# Design review: a nanobody against a Puccinia CIA30-domain protein

The target is the NADH:ubiquinone oxidoreductase intermediate-associated protein 30 domain-containing protein from the rust fungus Puccinia; the sequence used may be a single domain of it. Proteins of this family are known as assembly factors for mitochondrial complex I. The binder is a nanobody, and both chains are numbered sequentially from their first residue.

Target sequence: MIVTHPGLCLFLFSIQLASLAPASLDIRRSNAPVVDDGQAENQDRAGTIKPFLVIFGSANRAWNTENWTEVSDTVRGGQSKAMLKYLDRSDRTAGVSLEGMLDTKTLGGAGFASQVYRHPISLPMADRYSAFFLEVEPVEEGHQGLVRTFTFGARDRPLGSPNESALTYQFDFQLPALVTVQRDSASTKLDQLVRISIPFNKLVPTFRGRPKSDEKPFDPHQITQISFMARSFFNHQSGPFLLNIRRLGLE

Starting binder sequence: QVQLQESGGGLVQAGESLRLSCAASGGTSSLYSMGWFRQAPGKEREFVASINLKSGGAYAMDFVKGRFTISRDNSKNTLYLQMNSLKPEDTAVYYCAASLSRYIDVYEGGYNYWGQGTQVTVSS

Here is the predicted structure of the unmutated complex.
Amino acid sequence: MIVTHPGLCLFLFSIQLASLAPASLDIRRSNAPVVDDGQAENQDRAGTIKPFLVIFGSANRAWNTENWTEVSDTVRGGQSKAMLKYLDRSDRTAGVSLEGMLDTKTLGGAGFASQVYRHPISLPMADRYSAFFLEVEPVEEGHQGLVRTFTFGARDRPLGSPNESALTYQFDFQLPALVTVQRDSASTKLDQLVRISIPFNKLVPTFRGRPKSDEKPFDPHQITQISFMARSFFNHQSGPFLLNIRRLGLE
Amino acid sequence: QVQLQESGGGLVQAGESLRLSCAASGGTSSLYSMGWFRQAPGKEREFVASINLKSGGAYAMDFVKGRFTISRDNSKNTLYLQMNSLKPEDTAVYYCAASLSRYIDVYEGGYNYWGQGTQVTVSS
């Protein structure tokens, strides 16, 4: 018997089917907690291996761009756009790109565009972790000085309708630039990736674009939304943007 | 085991230059990266620049573009930060950091070893 109720976090994850199905498969993957044993990649000062969990970007938890939806300033008559694309359609572990255009002319200096994942992710072991991490490509020559700051967002409570305003925990991050070409021409893109660590306690609760003080801490056990956003910060940045993401996870 | 010692800080006027040094000792062959963070009064520690010690790739934040250059001298296990065209907003304690992780991390939690810091003060 197959149970397809939204928001139901039962052990139906034990029936992780081999075949991929339409967007509803993310509910089944959201109900299948995965502890990714990447401990060999991270060590603390005493050499102790730190655990981590991949949410998107491993073979077992692949990106699926069909499960992401654009949310942009077009709802207010703006012109900003954001797409989420596979970096390599033949290798889903290569990651995704958030790309688009941040327009500030139409709304007088305001602008935003995002891609939003609005499916529950149940992580009963999430108290073992203290941060999100992103693995991203650094800024390439030619994109420097355009859009360099991106906003990660997460929600930890269900909302009613998709258009209803809700509390979102946000973290702004700026991409570093690769300023010296690696001398080893055999180096891979993996050797050039940059890690963005996003501690749960550094997430800023926001409502309608404004910080809210006195909110509860972010609860990573039941994530209801994840977003990647480019925004103008009132004319501070505009134009084309590109954010290439290999993995999103917990650490 | 690994020890990091910064030097080269001081008081300068806007537009002048400084070169920071970070000497690394003890078990340094296990390190994957070294870099610089800074912390201004009342602010969080922020990433400035780093080098992948295995590949030689260097990374820097945009606020130092064209002004700061990170480099190393492998024969002396020394990391440098050349800081040109200094501005008052560059005033901070600058920290050398080193990581066992194979990724460059722009967050301080990704670094295993830290120096004690060196003060840079830029007067207007």

Structures and outcomes alike were computed here; nothing was measured.

## The site and the starting interface

The modelled site centers on a target strand, L193 to S197, and the neighboring loop from L175 to Q182. Binder CDR3 ran along the strand: I104 and V106 made backbone-to-backbone hydrogen bonds with R195, and V106 also packed against P176 and I196. CDR2 covered the loop, with A58 pairing through its backbone with V179 and Y59 sitting among P138, L178, Q192 and V194.

The framework supplied charge at the edges. Binder E44 formed a salt bridge with target K202, and binder D62 formed one with target R148. Binder A60 and M61 filled in beside A177, Q174, L175 and P176.

## Step 1: G56D

This change was in CDR2, where binder G56 made only slight contact with target T180. It swapped a residue with no side chain for a negatively charged one.

In silico, the G56D variant's affinity declined relative to the current lead, so the starting design was kept. D56 made only glancing contact with Q182, and the binder settled in a shifted position. Y103 gained packing on E135, and I104 gained contacts with L193 and V194, but Y59 lost its hydrogen bond to the backbone of Q192 and its packing on V194, and D105 lost its bond to S197. A likely reason is that the new charge found no oppositely charged partner.

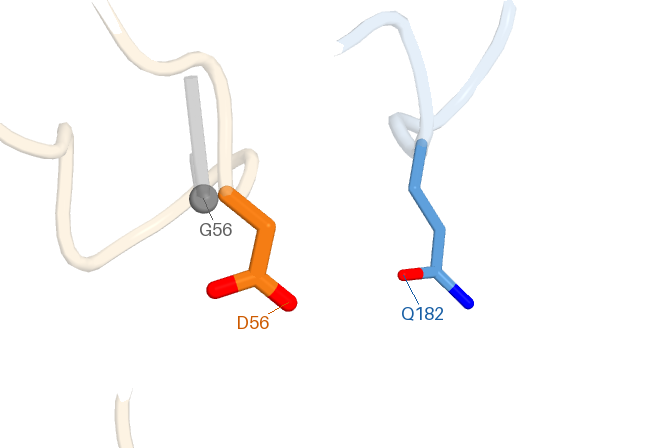
Close-up of G56D with target residue Q182; the old side chain is gray, the new one orange and the target blue. The close-ups each come from a single predicted structure, whose polar contacts are dashed; only those that persist from model to model count as bonds in the text.

## Step 2: G57Y, S101H and N112R

Three changes were made to the starting design. In CDR2, G57 lightly touched L178 and T180. In CDR3, S101 brushed E41 and N42, while the N112 side chain hydrogen-bonded to the backbone of Q43.

Together, the three changes are expected to weaken the complex with the target, and the starting design remained the current lead. Y57 packed on L178, V181, S187 and Q192 and hydrogen-bonded to Q192. H101 touched the same two residues as before, and R112 kept only a hydrogen bond from its backbone to R45. The contacts do not explain the decline, since the tyrosine gained so many, and the three changes cannot be separated.

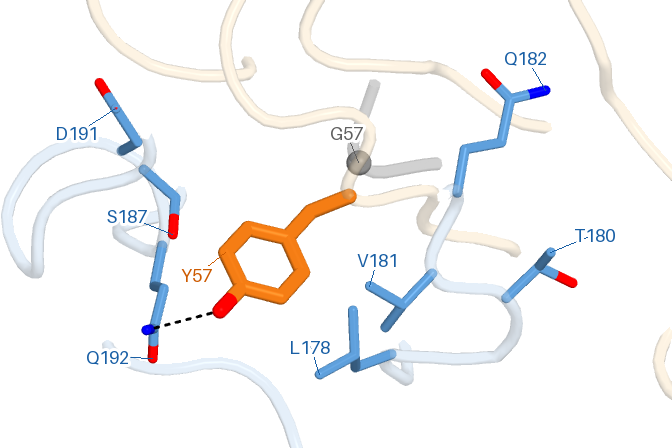
Close-up of G57Y with target residues L178, T180, V181, Q182, S187, D191 and Q192.

## Step 3: Y103M

Y103 sits in CDR3. Its ring packed on target L193, and it also hydrogen-bonded to R246. Methionine keeps a sizeable side chain but gives up the ring and the hydroxyl.

Against the target, the Y103M form is predicted to perform better than the current lead, and it became the new lead. M103 packed on both E135 and L193, without the bond to R246. As this was a single change, the predicted gain belongs to it. The likely reason is that a flexible, largely nonpolar side chain suits L193 well enough to outweigh the lost hydrogen bond.

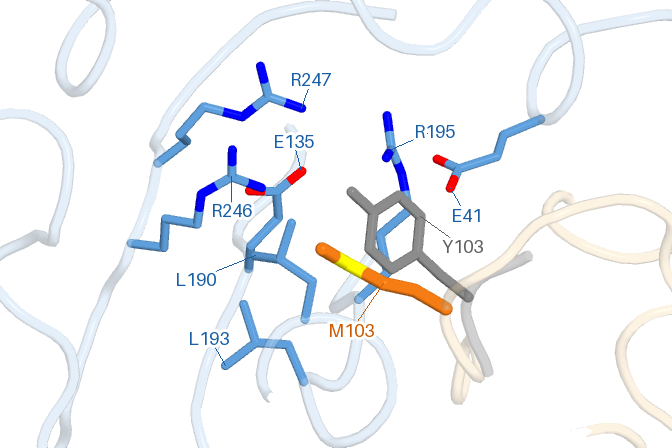
Close-up of Y103M with target residues E41, E135, L190, L193, R195, R246 and R247.

## Step 4: Y59I, Y107I and N112F

These changes were built on the Y103M design. Y59, in CDR2, packed on P138, L178 and V194, and its side chain hydrogen-bonded to the backbone of D191 and Q192. In CDR3, Y107 packed on S197 and P199, and N112 lightly touched R45.

Within the binder, this set of changes is predicted to decrease affinity for the target by a large margin, and the Y103M design stayed in place. I59 still packed on P138, L178 and V194, and added P176. I107 kept S197 but lost P199, and F112 packed on R45. The whole binder shifted, with V106 reaching V194 and D105 moving away from the like-charged E251. Losing two aromatic rings and their hydroxyls may have mattered, but the set does not show which change did the damage.

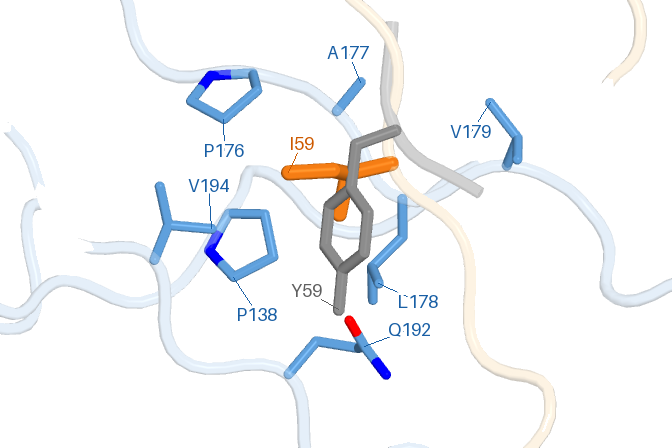
Close-up of Y59I with target residues P138, P176, A177, L178, V179, Q192 and V194.

## Step 5: Y59F, D105H and Y107D

These three changes were also made to the Y103M design. Y59 had the nonpolar packing and backbone hydrogen bonds just described. D105 packed on R195 and hydrogen-bonded to S197, but lay close to E251, which has the same charge. Y107 packed on S197 and P199.

In silico, the affinity of the Y59F, D105H, Y107D variant improved over the current lead, and all three changes were carried forward. F59 held its packing on P138, L178 and V194 without the hydrogen bonds. H105 still packed on R195, and D107 packed on S197 and hydrogen-bonded to its backbone. I104 also gained a backbone pairing with L193. Removing the like charge near E251 may have helped, though the gain cannot be assigned to any one change.

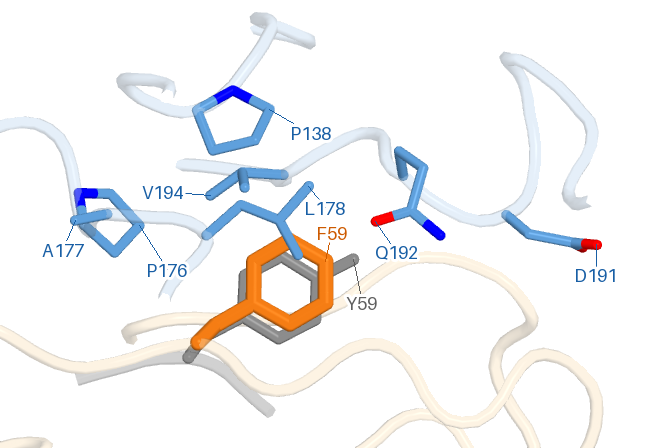
Close-up of Y59F with target residues P138, P176, A177, L178, D191, Q192 and V194.

## Step 6: G57S, S101A and I104A

On the updated lead, G57 still made light contact with L178 and T180, and S101 hydrogen-bonded to E41. I104, in the middle of CDR3, paired through its backbone with L193 and R195.

The combined changes are expected to leave the complex with the target essentially unchanged, and they were not carried forward. S57 lightly touched L178, T180, D191 and Q192. A101 packed on E41, as did R102, while A104 kept its pairing with R195 but not with L193. D107 lost its hydrogen bond to S197. Since I104 was recorded as binding through its backbone, trimming its side chain may have cost little.

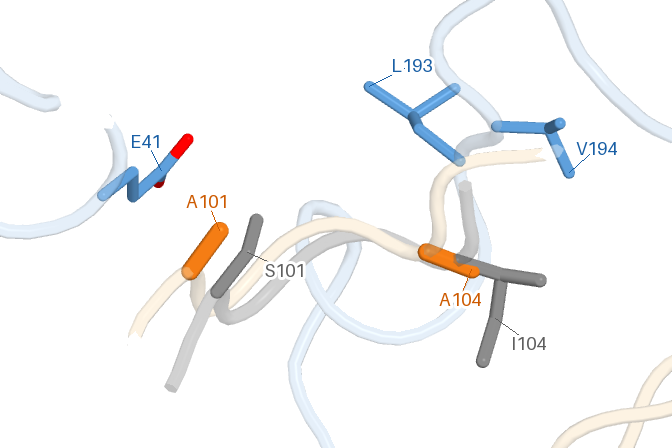
Close-up of I104A and S101A with target residues E41, L193 and V194.

## Step 7: V106I

V106 is the CDR3 residue that packed on P176 and I196 while its backbone paired with R195. The change to isoleucine added one carbon to an already nonpolar side chain.

Against the target, the V106I form is predicted to perform on a par with the current lead, which was left as it was. I106 packed on the same two residues, but the pairing with R195 was no longer seen. The similar size and polarity of the two side chains probably account for the small effect.

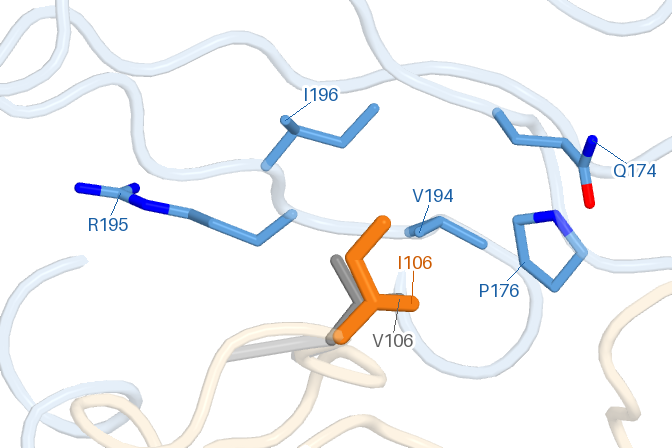
Close-up of V106I with target residues Q174, P176, V194, R195 and I196.

## Step 8: F59K

F59, carried in the current lead, packed on P138, L178 and V194. Lysine replaced its aromatic ring with a long, positively charged chain.

Within the binder, the F59K change is predicted to decrease affinity for the target by a large margin, and F59 was retained. K59 packed only on L178 and hydrogen-bonded to T180 and Q192. The binder shifted, losing the E44–K202 salt bridge and the backbone pairings of A58 with V179 and A60 with A177. New contacts from F47, S55 and G56 did not make up for this. The likely reason is that a charged side chain is poorly suited to a nonpolar pocket.

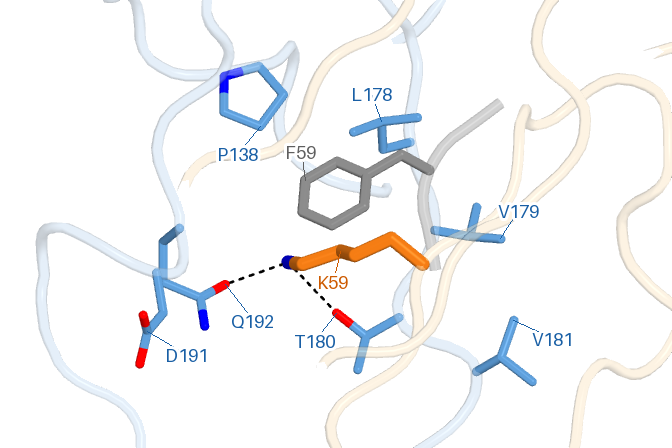
Close-up of F59K with target residues P138, L178, V179, T180, V181, D191 and Q192.

## Step 9: I104M and D107N

Both changes fell in CDR3. I104 paired through its backbone with L193 and R195, and D107 packed on S197 and hydrogen-bonded to its backbone.

In silico, the affinity of the I104M, D107N variant declined relative to the current lead, and neither change was kept. M104 retained only the R195 pairing, N107 kept both contacts with S197, and V106 gained packing on V194. These contacts give no clear reason for the decline, and the two changes were not tested apart.

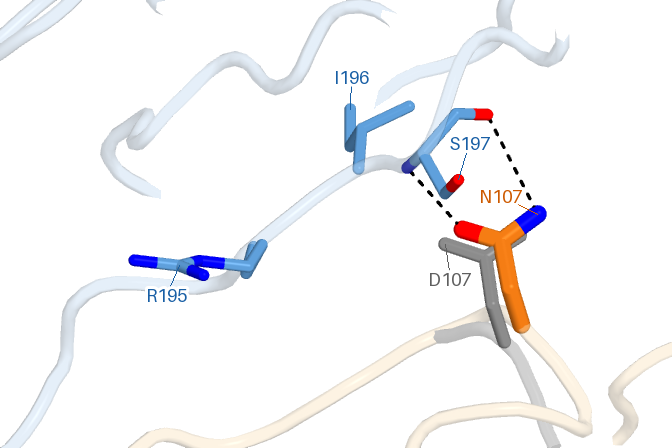
Close-up of D107N with target residues R195, I196 and S197.

## Step 10: G57F, S101A and N112R

G57 lightly touched L178 and T180, S101 hydrogen-bonded to E41, and the backbone of N112 hydrogen-bonded to R45.

These changes together are expected to leave the complex with the target about as strong as before, and the current lead stood. F57 packed on L178, V181, S187, D191 and Q192, and A101 packed on E41. R112 only grazed D44 and R45. M103 and I104 gained packing on V194, while I104 lost its pairing with L193 and D107 its bond to S197. The gains and losses may simply have offset each other.

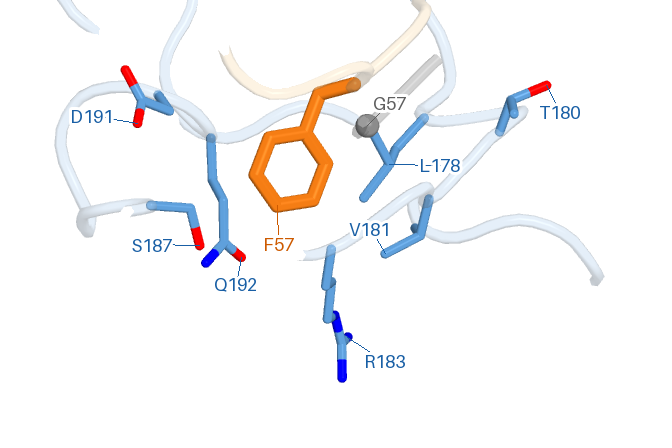
Close-up of G57F with target residues L178, T180, V181, R183, S187, D191 and Q192.

## Step 11: A58Y and I104L

A58, in CDR2, paired through its backbone with V179 and T180. I104 made its two backbone pairings with L193 and R195.

Against the target, the A58Y, I104L form is predicted to perform worse than the current lead, which was kept. Y58 held the V179 pairing, lost the one with T180, and packed on V179 and V181. L104 kept both pairings and added packing on V194. More packing did not bring a better prediction, and the contacts do not say why.

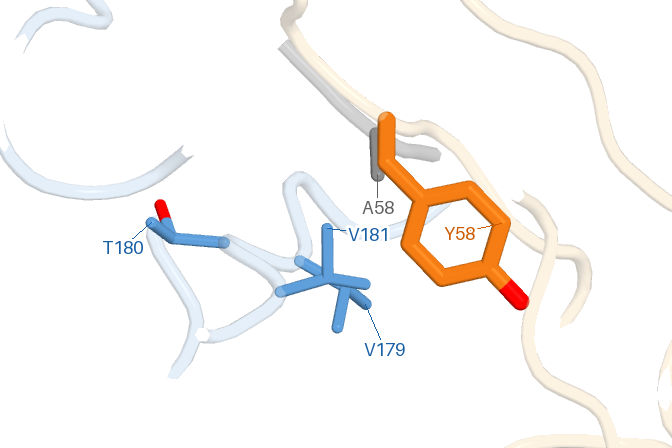
Close-up of A58Y with target residues V179, T180 and V181.

## Step 12: G56N

The current lead still had glycine at position 56, in light contact with T180 and Q182. Asparagine added a polar side chain without a charge.

Within the binder, the G56N change is predicted not to alter affinity for the target appreciably, and glycine was retained. N56 packed on Q182. The likely reason is that an uncharged polar side chain is tolerated beside the polar Q182 but adds little.

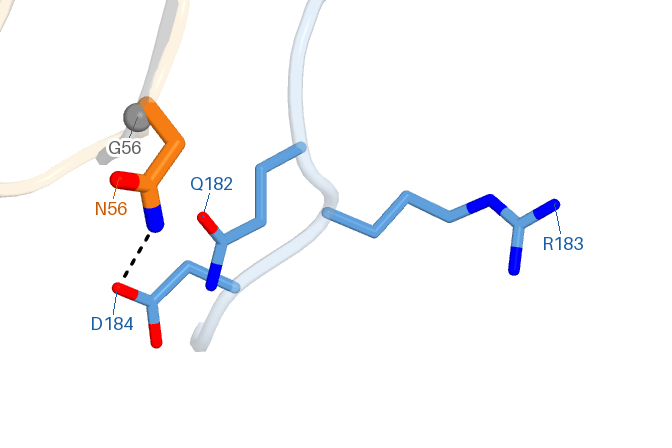
Close-up of G56N with target residues Q182, R183 and D184.

## Step 13: F59Y and D107R

F59 packed on P138, L178 and V194, while D107 packed on S197 and hydrogen-bonded to its backbone. One change restored a hydroxyl; the other reversed a charge.

In silico, the affinity of the F59Y, D107R variant fell far below that of the current lead, and both changes were dropped. Y59 packed on the same three residues. R107 packed on S197 and P199 but lost the hydrogen bond. The charge reversal at 107 may have contributed, but the pair leaves the cause open.

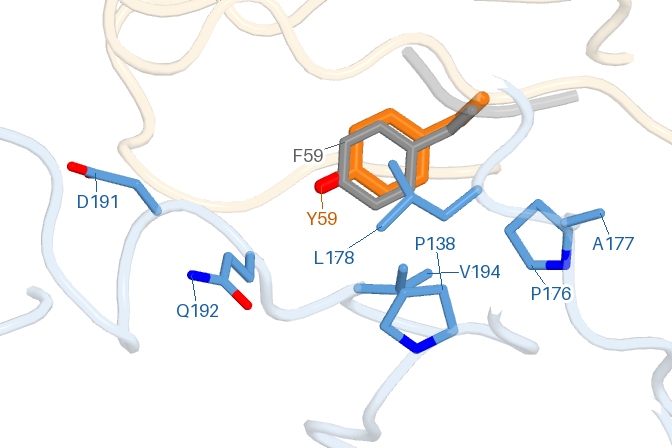
Close-up of F59Y with target residues P138, P176, A177, L178, D191, Q192 and V194.

## Step 14: I51L and D107E

I51, in CDR2, had no steady contact with the target. D107 had its packing on S197 and its hydrogen bond to that residue's backbone. Both changes were conservative.

The two changes are expected to weaken the complex with the target, and the current lead was unchanged. L51 also made no steady contact. E107 packed on S197 without the hydrogen bond, and V106 lost its backbone pairing with R195. Glutamate's extra length may fit less well here, though I51L was changed at the same time.

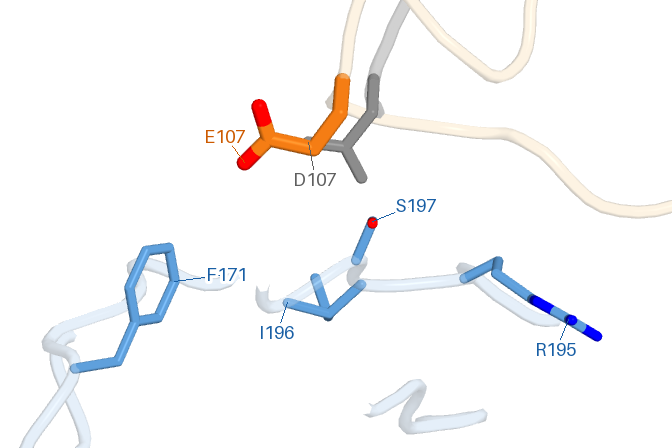
Close-up of D107E with target residues F171, R195, I196 and S197.

## Step 15: A58V and I104T

A58 again paired through its backbone with V179 and T180, and I104 with L193 and R195. Valine modestly enlarged the first side chain; threonine made the second more polar.

Against the target, the A58V, I104T form is predicted to perform better than the current lead, and both changes were adopted. V58 kept the V179 pairing and packed on that residue, but lost the pairing with T180. T104 kept both of its pairings, while D107 lost its hydrogen bond to S197. A compact nonpolar side chain beside V179 is a plausible source of the gain, but I104T may share in it.

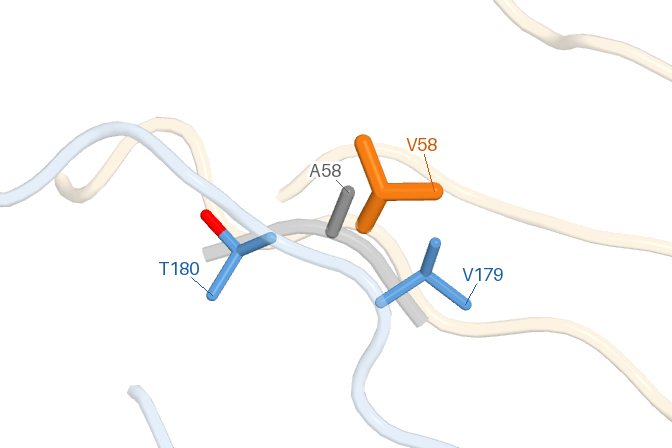
Close-up of A58V with target residues V179 and T180.

## The resulting design

The best design overall carries Y59F, Y103M, D105H, Y107D, A58V and I104T, and is predicted to bind far better than the starting design.

Final binder sequence: QVQLQESGGGLVQAGESLRLSCAASGGTSSLYSMGWFRQAPGKEREFVASINLKSGGVFAMDFVKGRFTISRDNSKNTLYLQMNSLKPEDTAVYYCAASLSRMTHVDEGGYNYWGQGTQVTVSS

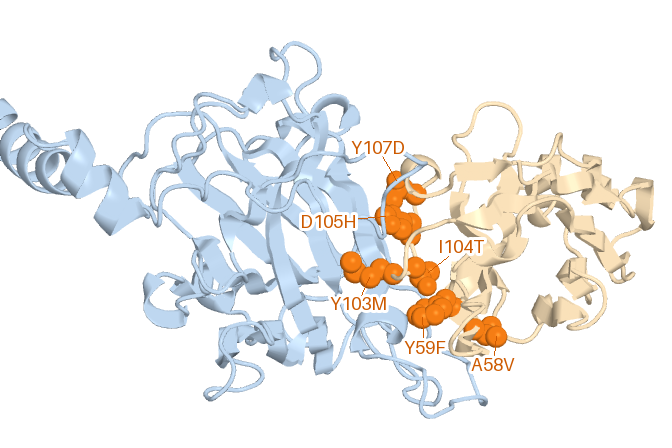
The whole final complex, with the target in pale blue, the binder in pale orange and the side chains that differ from the start as orange spheres.

## What this target wants from a binder

The predictions favor an aromatic, nonpolar side chain at binder position 59, facing target P138, L178 and V194. Lysine there was strongly unfavorable on its own. Isoleucine and a return to tyrosine appeared only in poor combinations, so the case against them is weaker.

Along the target strand, position 103 favors methionine over tyrosine beside L193, the clearest single gain. Position 106 accepts valine or isoleucine against P176 and I196. Position 104 binds mainly through its backbone: threonine belongs to the best design and alanine was tolerated, while methionine and leucine came in weaker pairs.

Position 58 seems to suit a small nonpolar residue such as valine near V179, and tyrosine there came with a decline. Aspartate is the best-supported choice at 107, next to S197; asparagine, glutamate and arginine all came in weaker designs, but never alone. Histidine at 105 avoids a negative charge near E251, though its own effect is unproven.

Extra bulk at 57 added contacts without a predicted gain, and a negative charge at 56 is best avoided. Changes at 101 and 112 never accompanied an improvement. The salt bridges from E44 to K202 and from D62 to R148 persist in the final model and are sensible to keep, although neither residue was varied. In the final model, R102 also forms a salt bridge with D191, another contact worth preserving.